Student: The target is a ThiS family protein from Pelotomaculum: MGSEPASPITVKFKSYVTPSEHVEGFESGKEFPLKLRAAITLEELVQQLFSKNRNHIGFKVVNGKVVKDKVLSDGDLIEIYRLMGGG

The starting design is an antibody Fv, numbered sequentially along each chain: VH: EVQLVESGGGLVQPGGSLRLSCVASGFTFSSYFMNWVRQAPGKGLEWLSYISSGEGSTYYADSVKGRFTISRDNAKNSMYLQMNSLRAEDTAVYYCVRESSEDGDPDEQGFFDSWGQGTLVTVSS VL: DIVMTQSPLSLPVTPGEPASISCRSSQSLTAVGKNYLDWYLQKPGQSPQLLIYLASNRFSGVPDRFSGSGSGTDFTLKISRVEAEDVGVYYCMQSLADDTFGQGTRLEIK

A model of the two together, with the target as the first chain:
């Protein structure tokens, strides 16, 4: 048996890159609640949702900060962006 | 004083393997993202991989993905780079690098504020 | 990938004179009010060291003759009065997506 069962969390998810996997409730650029079975990392979530188009993601923002990765917490606001050309 | 000391470099034939180590001191190792950066002789810098704080999620540059594996052992204040299927173009000095962020948030995208002395890997027949 | 282009690649300077190094990115590095561009110096025989982070912030211990500016795709490192100890290769690096270095600018005393 593994460690103790992790508690589900709900994050606020918004993406300007369309997930390659089906995501219930997704609309481009619109925030929606996304329920996760347990706290996972942002990179794990991205690999699950963008399994075929991870390379379309430019940068990721959690709670107003650009991140490489983060262990997700209940209520985190996740925003996925493509890169924008020119300054 | 922050110190990062790489070891494990050497001469290896193409197709071979080598494991690099980095021993850290002077800071709470487990709280920082750690990186590997390399520099081919006479050339510029190339970022290779990071491992996140804590238990460590990993991410790789395309040039090494599938051949190199970054890992950490927080109890030993150590980071590792397992290099397999080595090629001549992997010849370089390999740097262990600590990443810090502006406001101390270990998850926020940061900058490379501490570098080891480097360890030389030479891939030659 | 974001391509980082530095100019000039070789920069001979007279001690006491100013120097300026340009770094251009193929994509904007401005996100959420910050410019994800850092500058590093590698002195002869040494490891790289951080000079400037987030385009304009001097790292601890870096002399105030070094300054960074820019946003979007165009960034500049300036040295107001070059000293002999400033010799080395200067690298910009974007840190927004998959950390990418420029090719380096070699600063030499002439």
């Amino acid at each position: 048996m593994g460690s103790e069962p992790a508690s589900p969390i709900t994050v606020k998810f918004k993406s300007y890159v369309t997930p390659s996997e089906h995501v219930e409730g997704f609309e481009s650029g619109k925030e929606f609640p996304l329920k996760l079975r347990a706290a996972i990392t942002l990179e794990e979530l991205v690999q699950q949702l963008f399994s075929k188009n991870r390379n379309h993601i430019g940068f990721k923002v959690v709670n107003g900060k650009v991140v490489k990765d983060k262990v997700l917490s209940d209520g985190d606001l996740i925003e996925i962006y493509r890169l924008m050309g020119g300054g | 004083e922050v110190q990062l000391v790489e070891s494990g470099g050497g001469l290896v034939q193409p197709g071979g393997s080598l494991r690099l180590s980095c021993v850290a001191s002077g800071f709470t190792f487990s709280s920082y993202f750690m990186n590997w950066v390399r520099q081919a002789p006479g050339k510029g810098l190339e970022w290779l991989s990071y491992i996140s704080s804590g238990e460590g999620s990993t991410y790789y540059a395309d040039s090494v993905k599938g051949r190199f594996t970054i890992s950490r052992d927080n109890a030993k204040n150590s980071m590792y780079l397992q290099m397999n299927s080595l090629r001549a173009e992997d010849t370089a000095v390999y740097y262990c690098v600590r990443e810090s962020s502006e406001d101390g948030d270990p998850d926020e995208q940061g900058f490379f504020d501490s570098w080891g002395q480097g360890t030389l890997v030479t891939v030659s027949s | 990938d974001i391509v980082m282009t530095q100019s000039p690649l070789s920069l001979p300077v007279t001690p006491g004179e100013p120097a300026s190094i340009s770094c251009r990115s193929s994509q904007s590095l401005t996100a959420v009010g910050k410019n994800y561009l850092d500058w590093y110096l590698q002195k002869p025989g040494q490891s790289p060291q951080l000079l400037i982070y987030l385009a304009s912030n001097r790292f601890s211990g870096v002399p105030d003759r070094f300054s960074g500016s820019g946003s979007g795709t165009d960034f500049t490192l300036k040295i107001s009065r070059v000293e002999a100890e400033d010799v080395g290769v200067y690298y910009c690096m974007q840190s927004l997506a998959d950390d990418t270095f420029g090719q380096g600018t070699r600063l030499e005393i002439k």

How does it sit?

Tutor: Structures and outcomes here are model predictions, so experiments might show something different. The heavy chain meets a charged target loop: heavy E99 pairs with K68, heavy D105 with K65, and heavy S57 hydrogen-bonds to D69. Heavy Q109 joins V66 backbone to backbone. The light chain covers the target's hydrophobic F59, V61, V66 and L83.

Student: Would a variant with light L96F and D99I bind less well than this parent sequence?

Tutor: Yes, far less well, by prediction. In CDR-L3, L96 rests against the target's F59 and V66, and D99 forms a salt bridge with K68. The variant has no reliable pose, so I can't separate added bulk from lost charge.

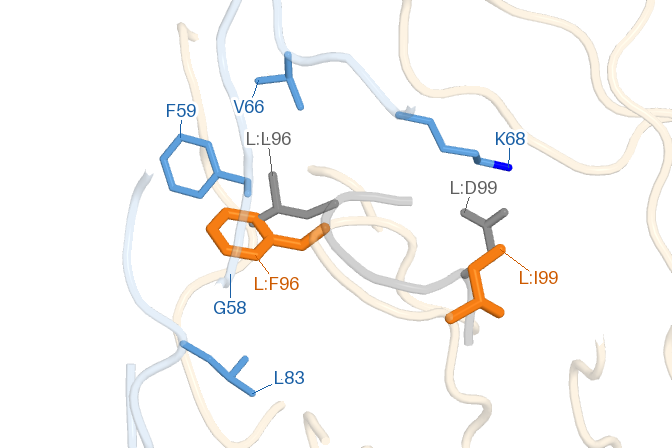
Light L96F and D99I near target F59, V66 and K68, with old side chains gray, new ones orange and target residues blue. Dashes in these pictures mark polar contacts in a single prediction; the discussion ignores those that don't recur across predictions.

Student: How does light Q27V stack up against the parent sequence?

Tutor: Ahead in predicted binding, so it is carried forward. This CDR-L1 position gives up a hydrogen bond to the target's G85 backbone, but keeps L83 and adds M84. A compact nonpolar side chain probably suits those greasy neighbours.

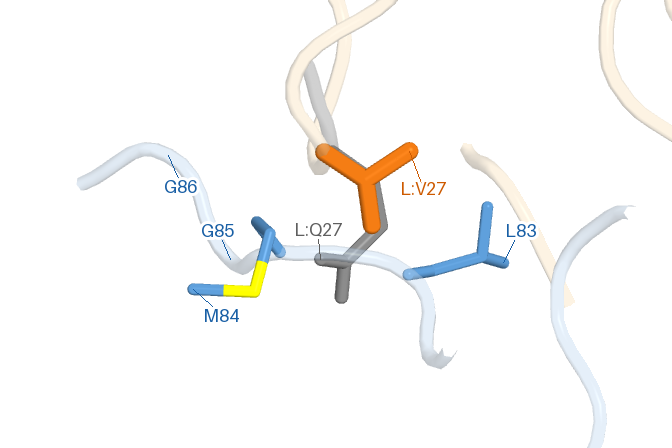
Light Q27V beside target L83, M84 and G85.

Student: Would heavy E108Y and Q109E improve the binder?

Tutor: Probably not; it looks worse. Both CDR-H3 positions keep their contacts and add the target's V67, but heavy D105 loses its salt bridge to K65. That loss may outweigh the extra contact.

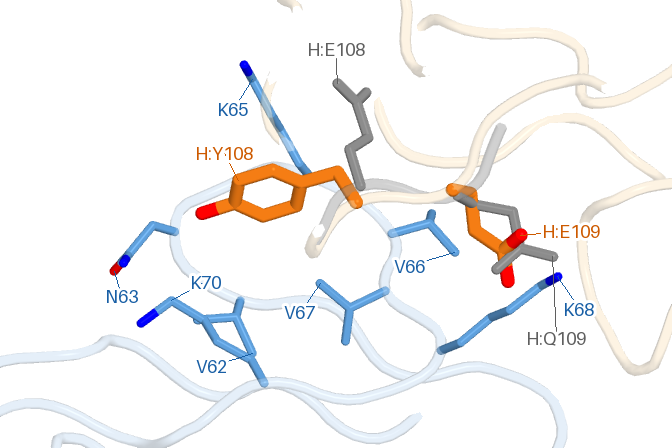
Heavy E108Y and Q109E along target K65, V66, V67 and K68.

Student: Would heavy S57F with light L96R bind less well?

Tutor: Yes, the prediction is far worse, with no trustworthy pose. Phenylalanine cannot make serine's hydrogen bond from CDR-H2 to the target's D69, and arginine brings charge where leucine meets F59, V66 and L83. Either could be responsible.

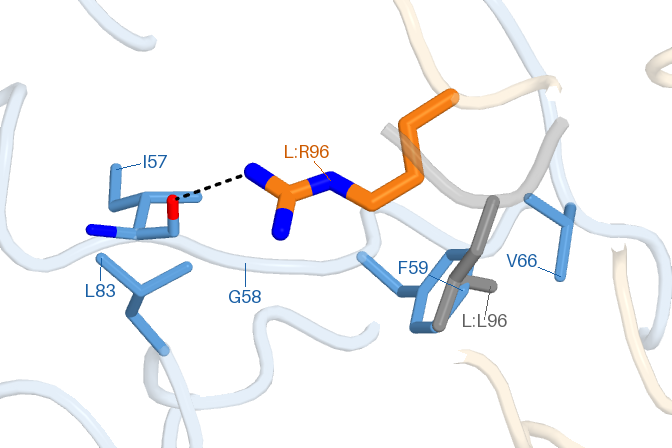
Light L96R near target F59, V66 and L83.

Student: Where does light Y36L stand against the parent sequence?

Tutor: Behind it in predicted binding. Leucine still reaches the target's V66 from CDR-L1, but light L96 no longer does. The tyrosine may help organize the packing around that valine.

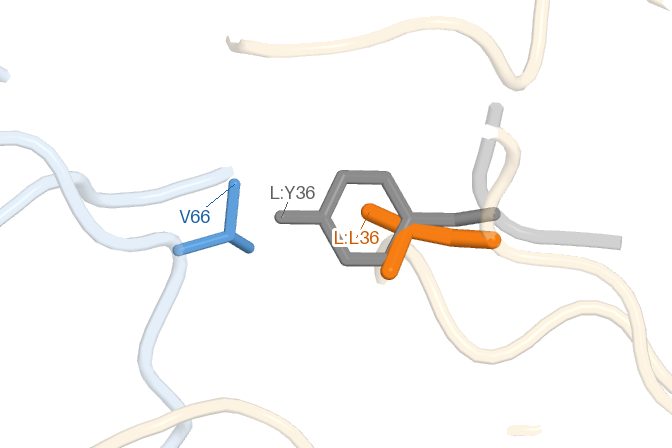
Light Y36L beside target V66.

Student: Would heavy Y59T and D103A with light Y36S help?

Tutor: Probably not; it looks far worse. Heavy Y59 grazes the target's R54, heavy D103 pairs with K65, and light Y36 touches V66. None of the smaller replacements holds a steady contact. Heavy Q109 picks up V67, apparently little compensation.

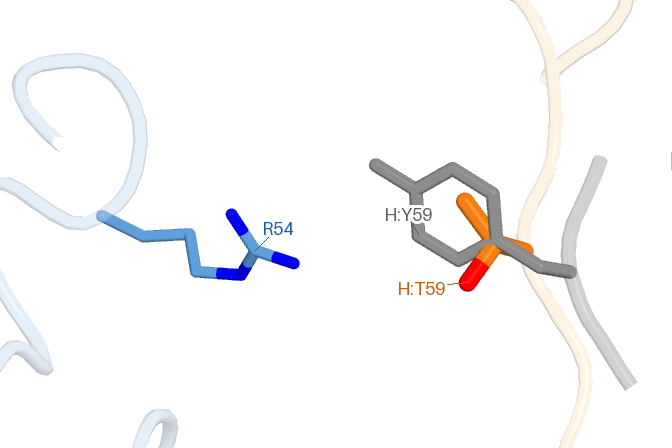
Heavy Y59T near target R54.

Student: Would light L96W alone weaken binding?

Tutor: Yes, greatly, in the prediction. Leucine's contacts with the target's F59, V66 and L83 give way to a glancing touch on G58, and light I2 loses L83. Tryptophan seems too large for this spot.

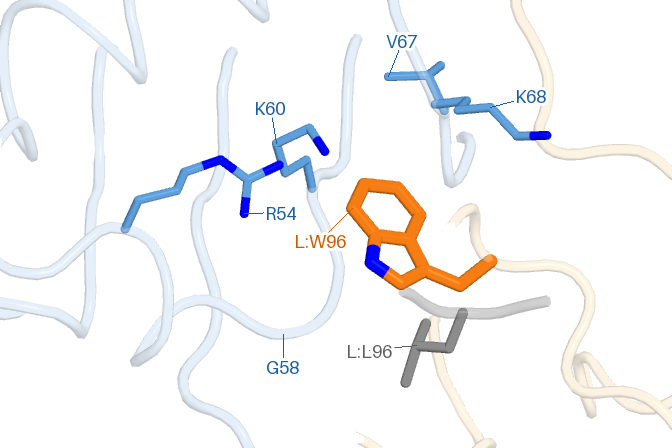
Light L96W, with the old binder laid onto the new pose, near target R54, G58 and K68.

Student: How do heavy S57T and Q109R with light Y36D compare?

Tutor: They fall behind in modelled binding. Threonine keeps the hydrogen bond to the target's D69, and arginine keeps the backbone bond to V66 while adding V67. But light D36 and L96 both lose V66. I suspect the aspartate, a poor partner for valine, though it isn't isolated here.

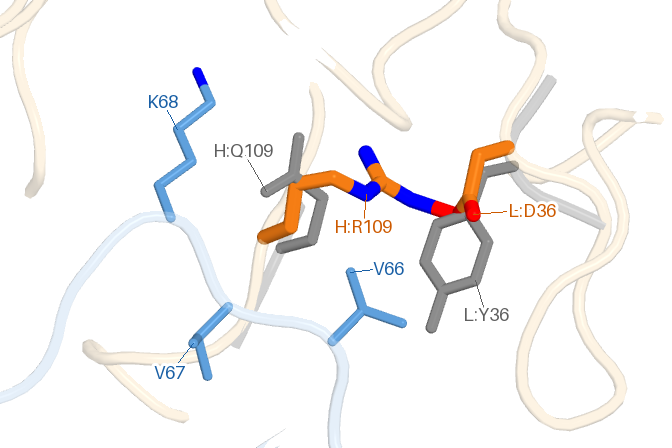
Heavy Q109R and light Y36D around target V66, V67 and K68.

Student: Would light A97G make the binder better?

Tutor: Probably not; it looks unchanged, and the parent sequence stays. Either residue only brushes the target's G58, so the methyl group seems to matter little. Light V27 gains G85 without evident benefit.

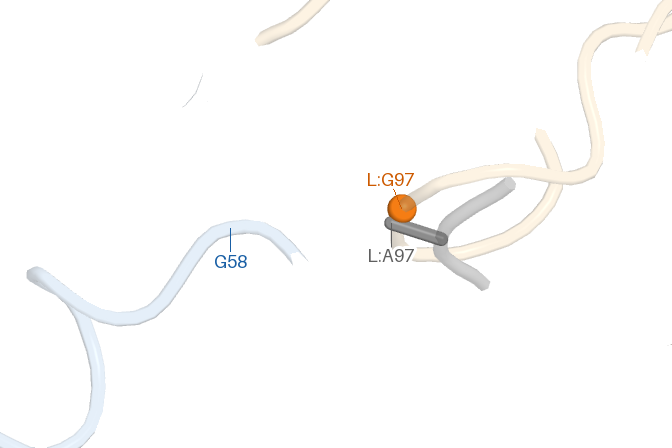
Light A97G near target G58.

Student: Would heavy E99W bind less well?

Tutor: Yes, by prediction. Tryptophan still lies against the target's K68 but cannot form glutamate's salt bridge. The pose shifts: heavy Y50 replaces S57 in bonding to D69, S57 turns to T41, heavy F33 loses K68, and heavy D105 loses its pairing with K65. The acid probably helps anchor CDR-H3.

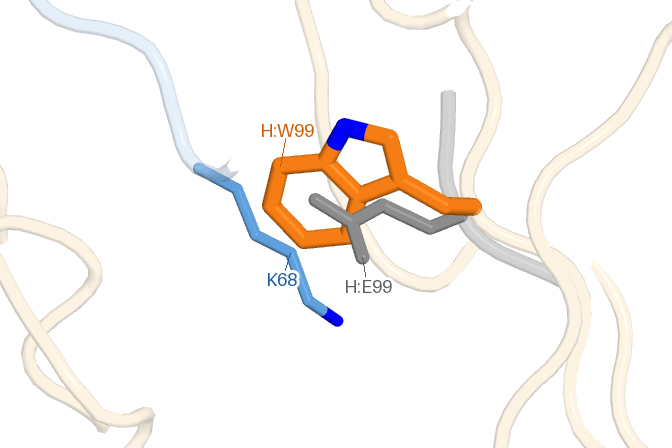
Heavy E99W beside target K68, with the old binder laid onto the new pose.

Student: How does heavy D107L with light Y36F stack up?

Tutor: Far behind in predicted binding. Heavy 107 still touches the target's K70, and light 36 still touches V66, so the contacts don't explain it. Losing an acid near lysine, or tyrosine's hydroxyl, might matter.

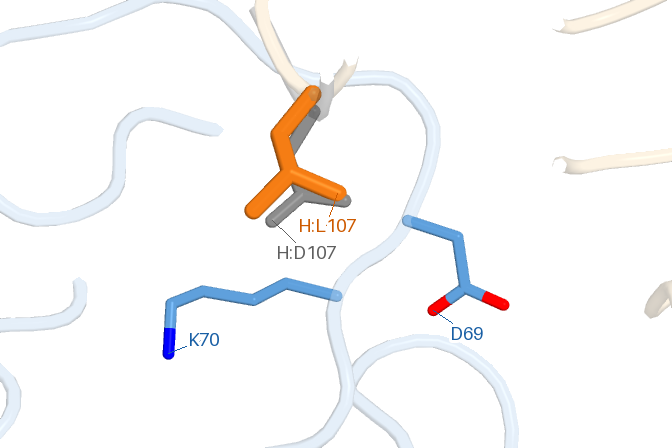
Heavy D107L near target D69 and K70.

Student: Would heavy Y50R with light Y36G be an improvement?

Tutor: Probably not; it looks far worse. In CDR-H2, tyrosine lies along the target's K68; arginine does too, but sets like charges together. Glycine gives up V66, light L96 loses it as well, and heavy Q109 loses K68. Heavy Y59 gains a hydrogen bond to D69 and heavy D107 a backbone bond to K68, but repulsion and lost packing may outweigh them.

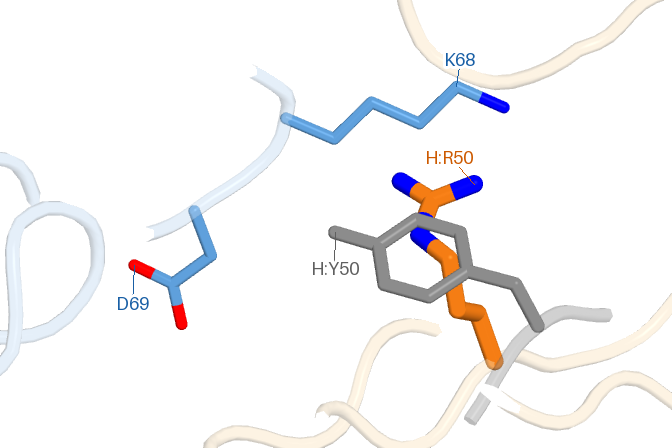
Heavy Y50R near target K68 and D69.

Student: Would heavy F33K with light L96M bind less well?

Tutor: Yes, that is the prediction. Lysine in CDR-H1 loses phenylalanine's contact with the target's K68, perhaps through repulsion. Methionine keeps F59 and adds G58 but drops V66 and L83. Light Y36 gains F59, while the heavy E99 salt bridge, heavy S57 hydrogen bond and light I2 contact with L83 disappear.

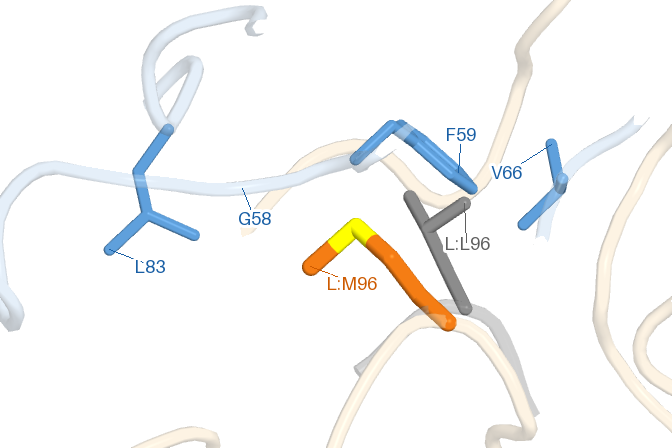
Light L96M near target G58, F59, V66 and L83.

Student: How do heavy F33L, E55R and Q109T compare with the parent sequence?

Tutor: They come out ahead in predicted binding, and all are carried forward. Leucine only skims the target's K68, and threonine drops K68 while keeping its contact and backbone bond with V66. In CDR-H2, arginine reaches V71, where glutamate had no stable partner. That reach may help, but no mutation can be credited alone.

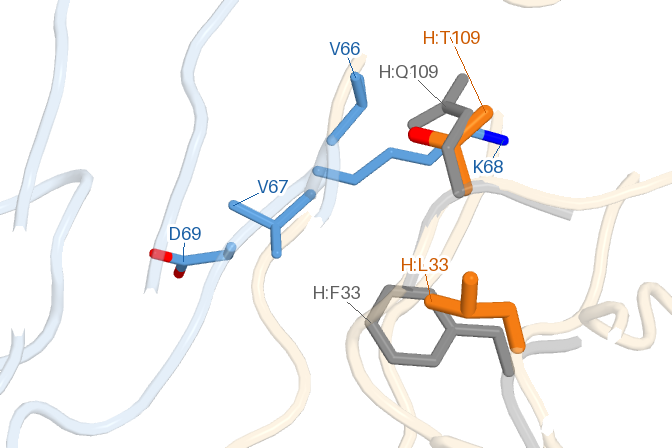
Heavy Q109T and F33L around target V66, K68 and D69.

Student: Would heavy P106D with light D98P make the binder better?

Tutor: Probably, yes, and both are kept. Neither original residue holds a lasting contact; now heavy D106 grazes the target's D69 and light P98 grazes K68. Heavy L33 settles against K68, S57 against E43 and D103 against K65, while heavy D107 loses K70 and E108 loses K65. Proline restricts backbone shape, so the benefit may come from reshaped CDR3 loops.

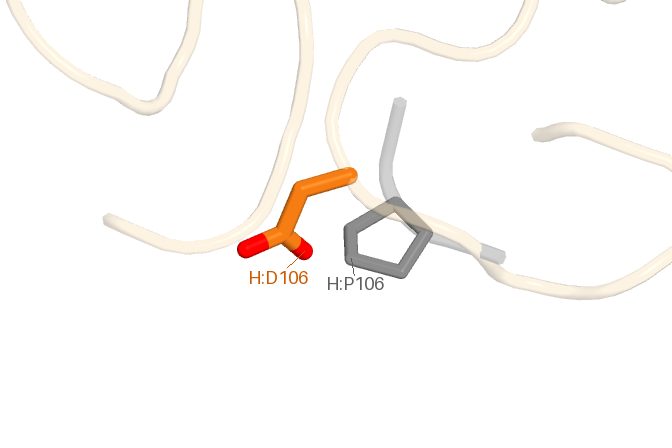
Heavy P106D, with no target residue close enough to be drawn.

Student: Which design is best overall?

Tutor: This last one, predicted to bind far better than the start, with a confidently modelled interface. It carries heavy F33L, E55R, P106D and Q109T, plus light Q27V and D98P.

Its sequence is: VH: EVQLVESGGGLVQPGGSLRLSCVASGFTFSSYLMNWVRQAPGKGLEWLSYISSGRGSTYYADSVKGRFTISRDNAKNSMYLQMNSLRAEDTAVYYCVRESSEDGDDDETGFFDSWGQGTLVTVSS VL: DIVMTQSPLSLPVTPGEPASISCRSSVSLTAVGKNYLDWYLQKPGQSPQLLIYLASNRFSGVPDRFSGSGSGTDFTLKISRVEAEDVGVYYCMQSLAPDTFGQGTRLEIK

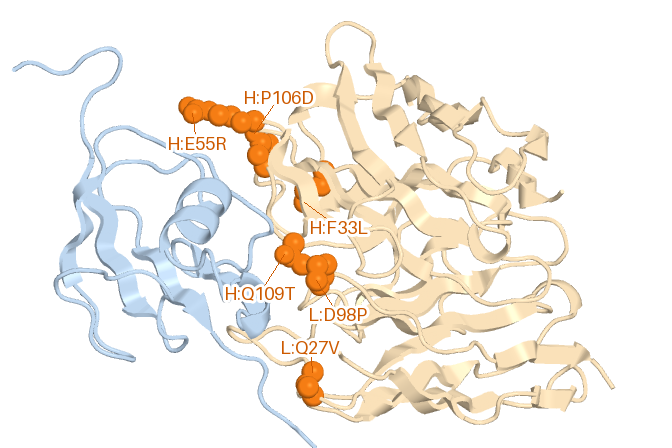
The final complex, with the target pale blue, the binder pale orange and side chains that differ from the start as orange spheres.

Student: So what does this target want from a binder?

Tutor: The predictions favor nonpolar cover for its hydrophobic face: leucine at light 96 against F59, V66 and L83, tyrosine at light 36 against V66, and valine at light 27 along L83 to G85.

At its charged loop, they favor acids: heavy E99 for K68, and heavy D103 and D105 for K65. Uncharged heavy L33 and Y50 flank K68, and a small hydroxyl side chain at heavy 57 bonds to D69. Heavy 109 keeps its backbone bond to V66 with every side chain tried, threonine in the best design. There, heavy R55 also reaches T41, V71 and the A39 backbone.

They argue against a bulky ring at light 96, or replacing light Y36 or heavy E99. Positive charge at heavy 33 or 50 also looks unfavorable, though that evidence comes only from combined mutations.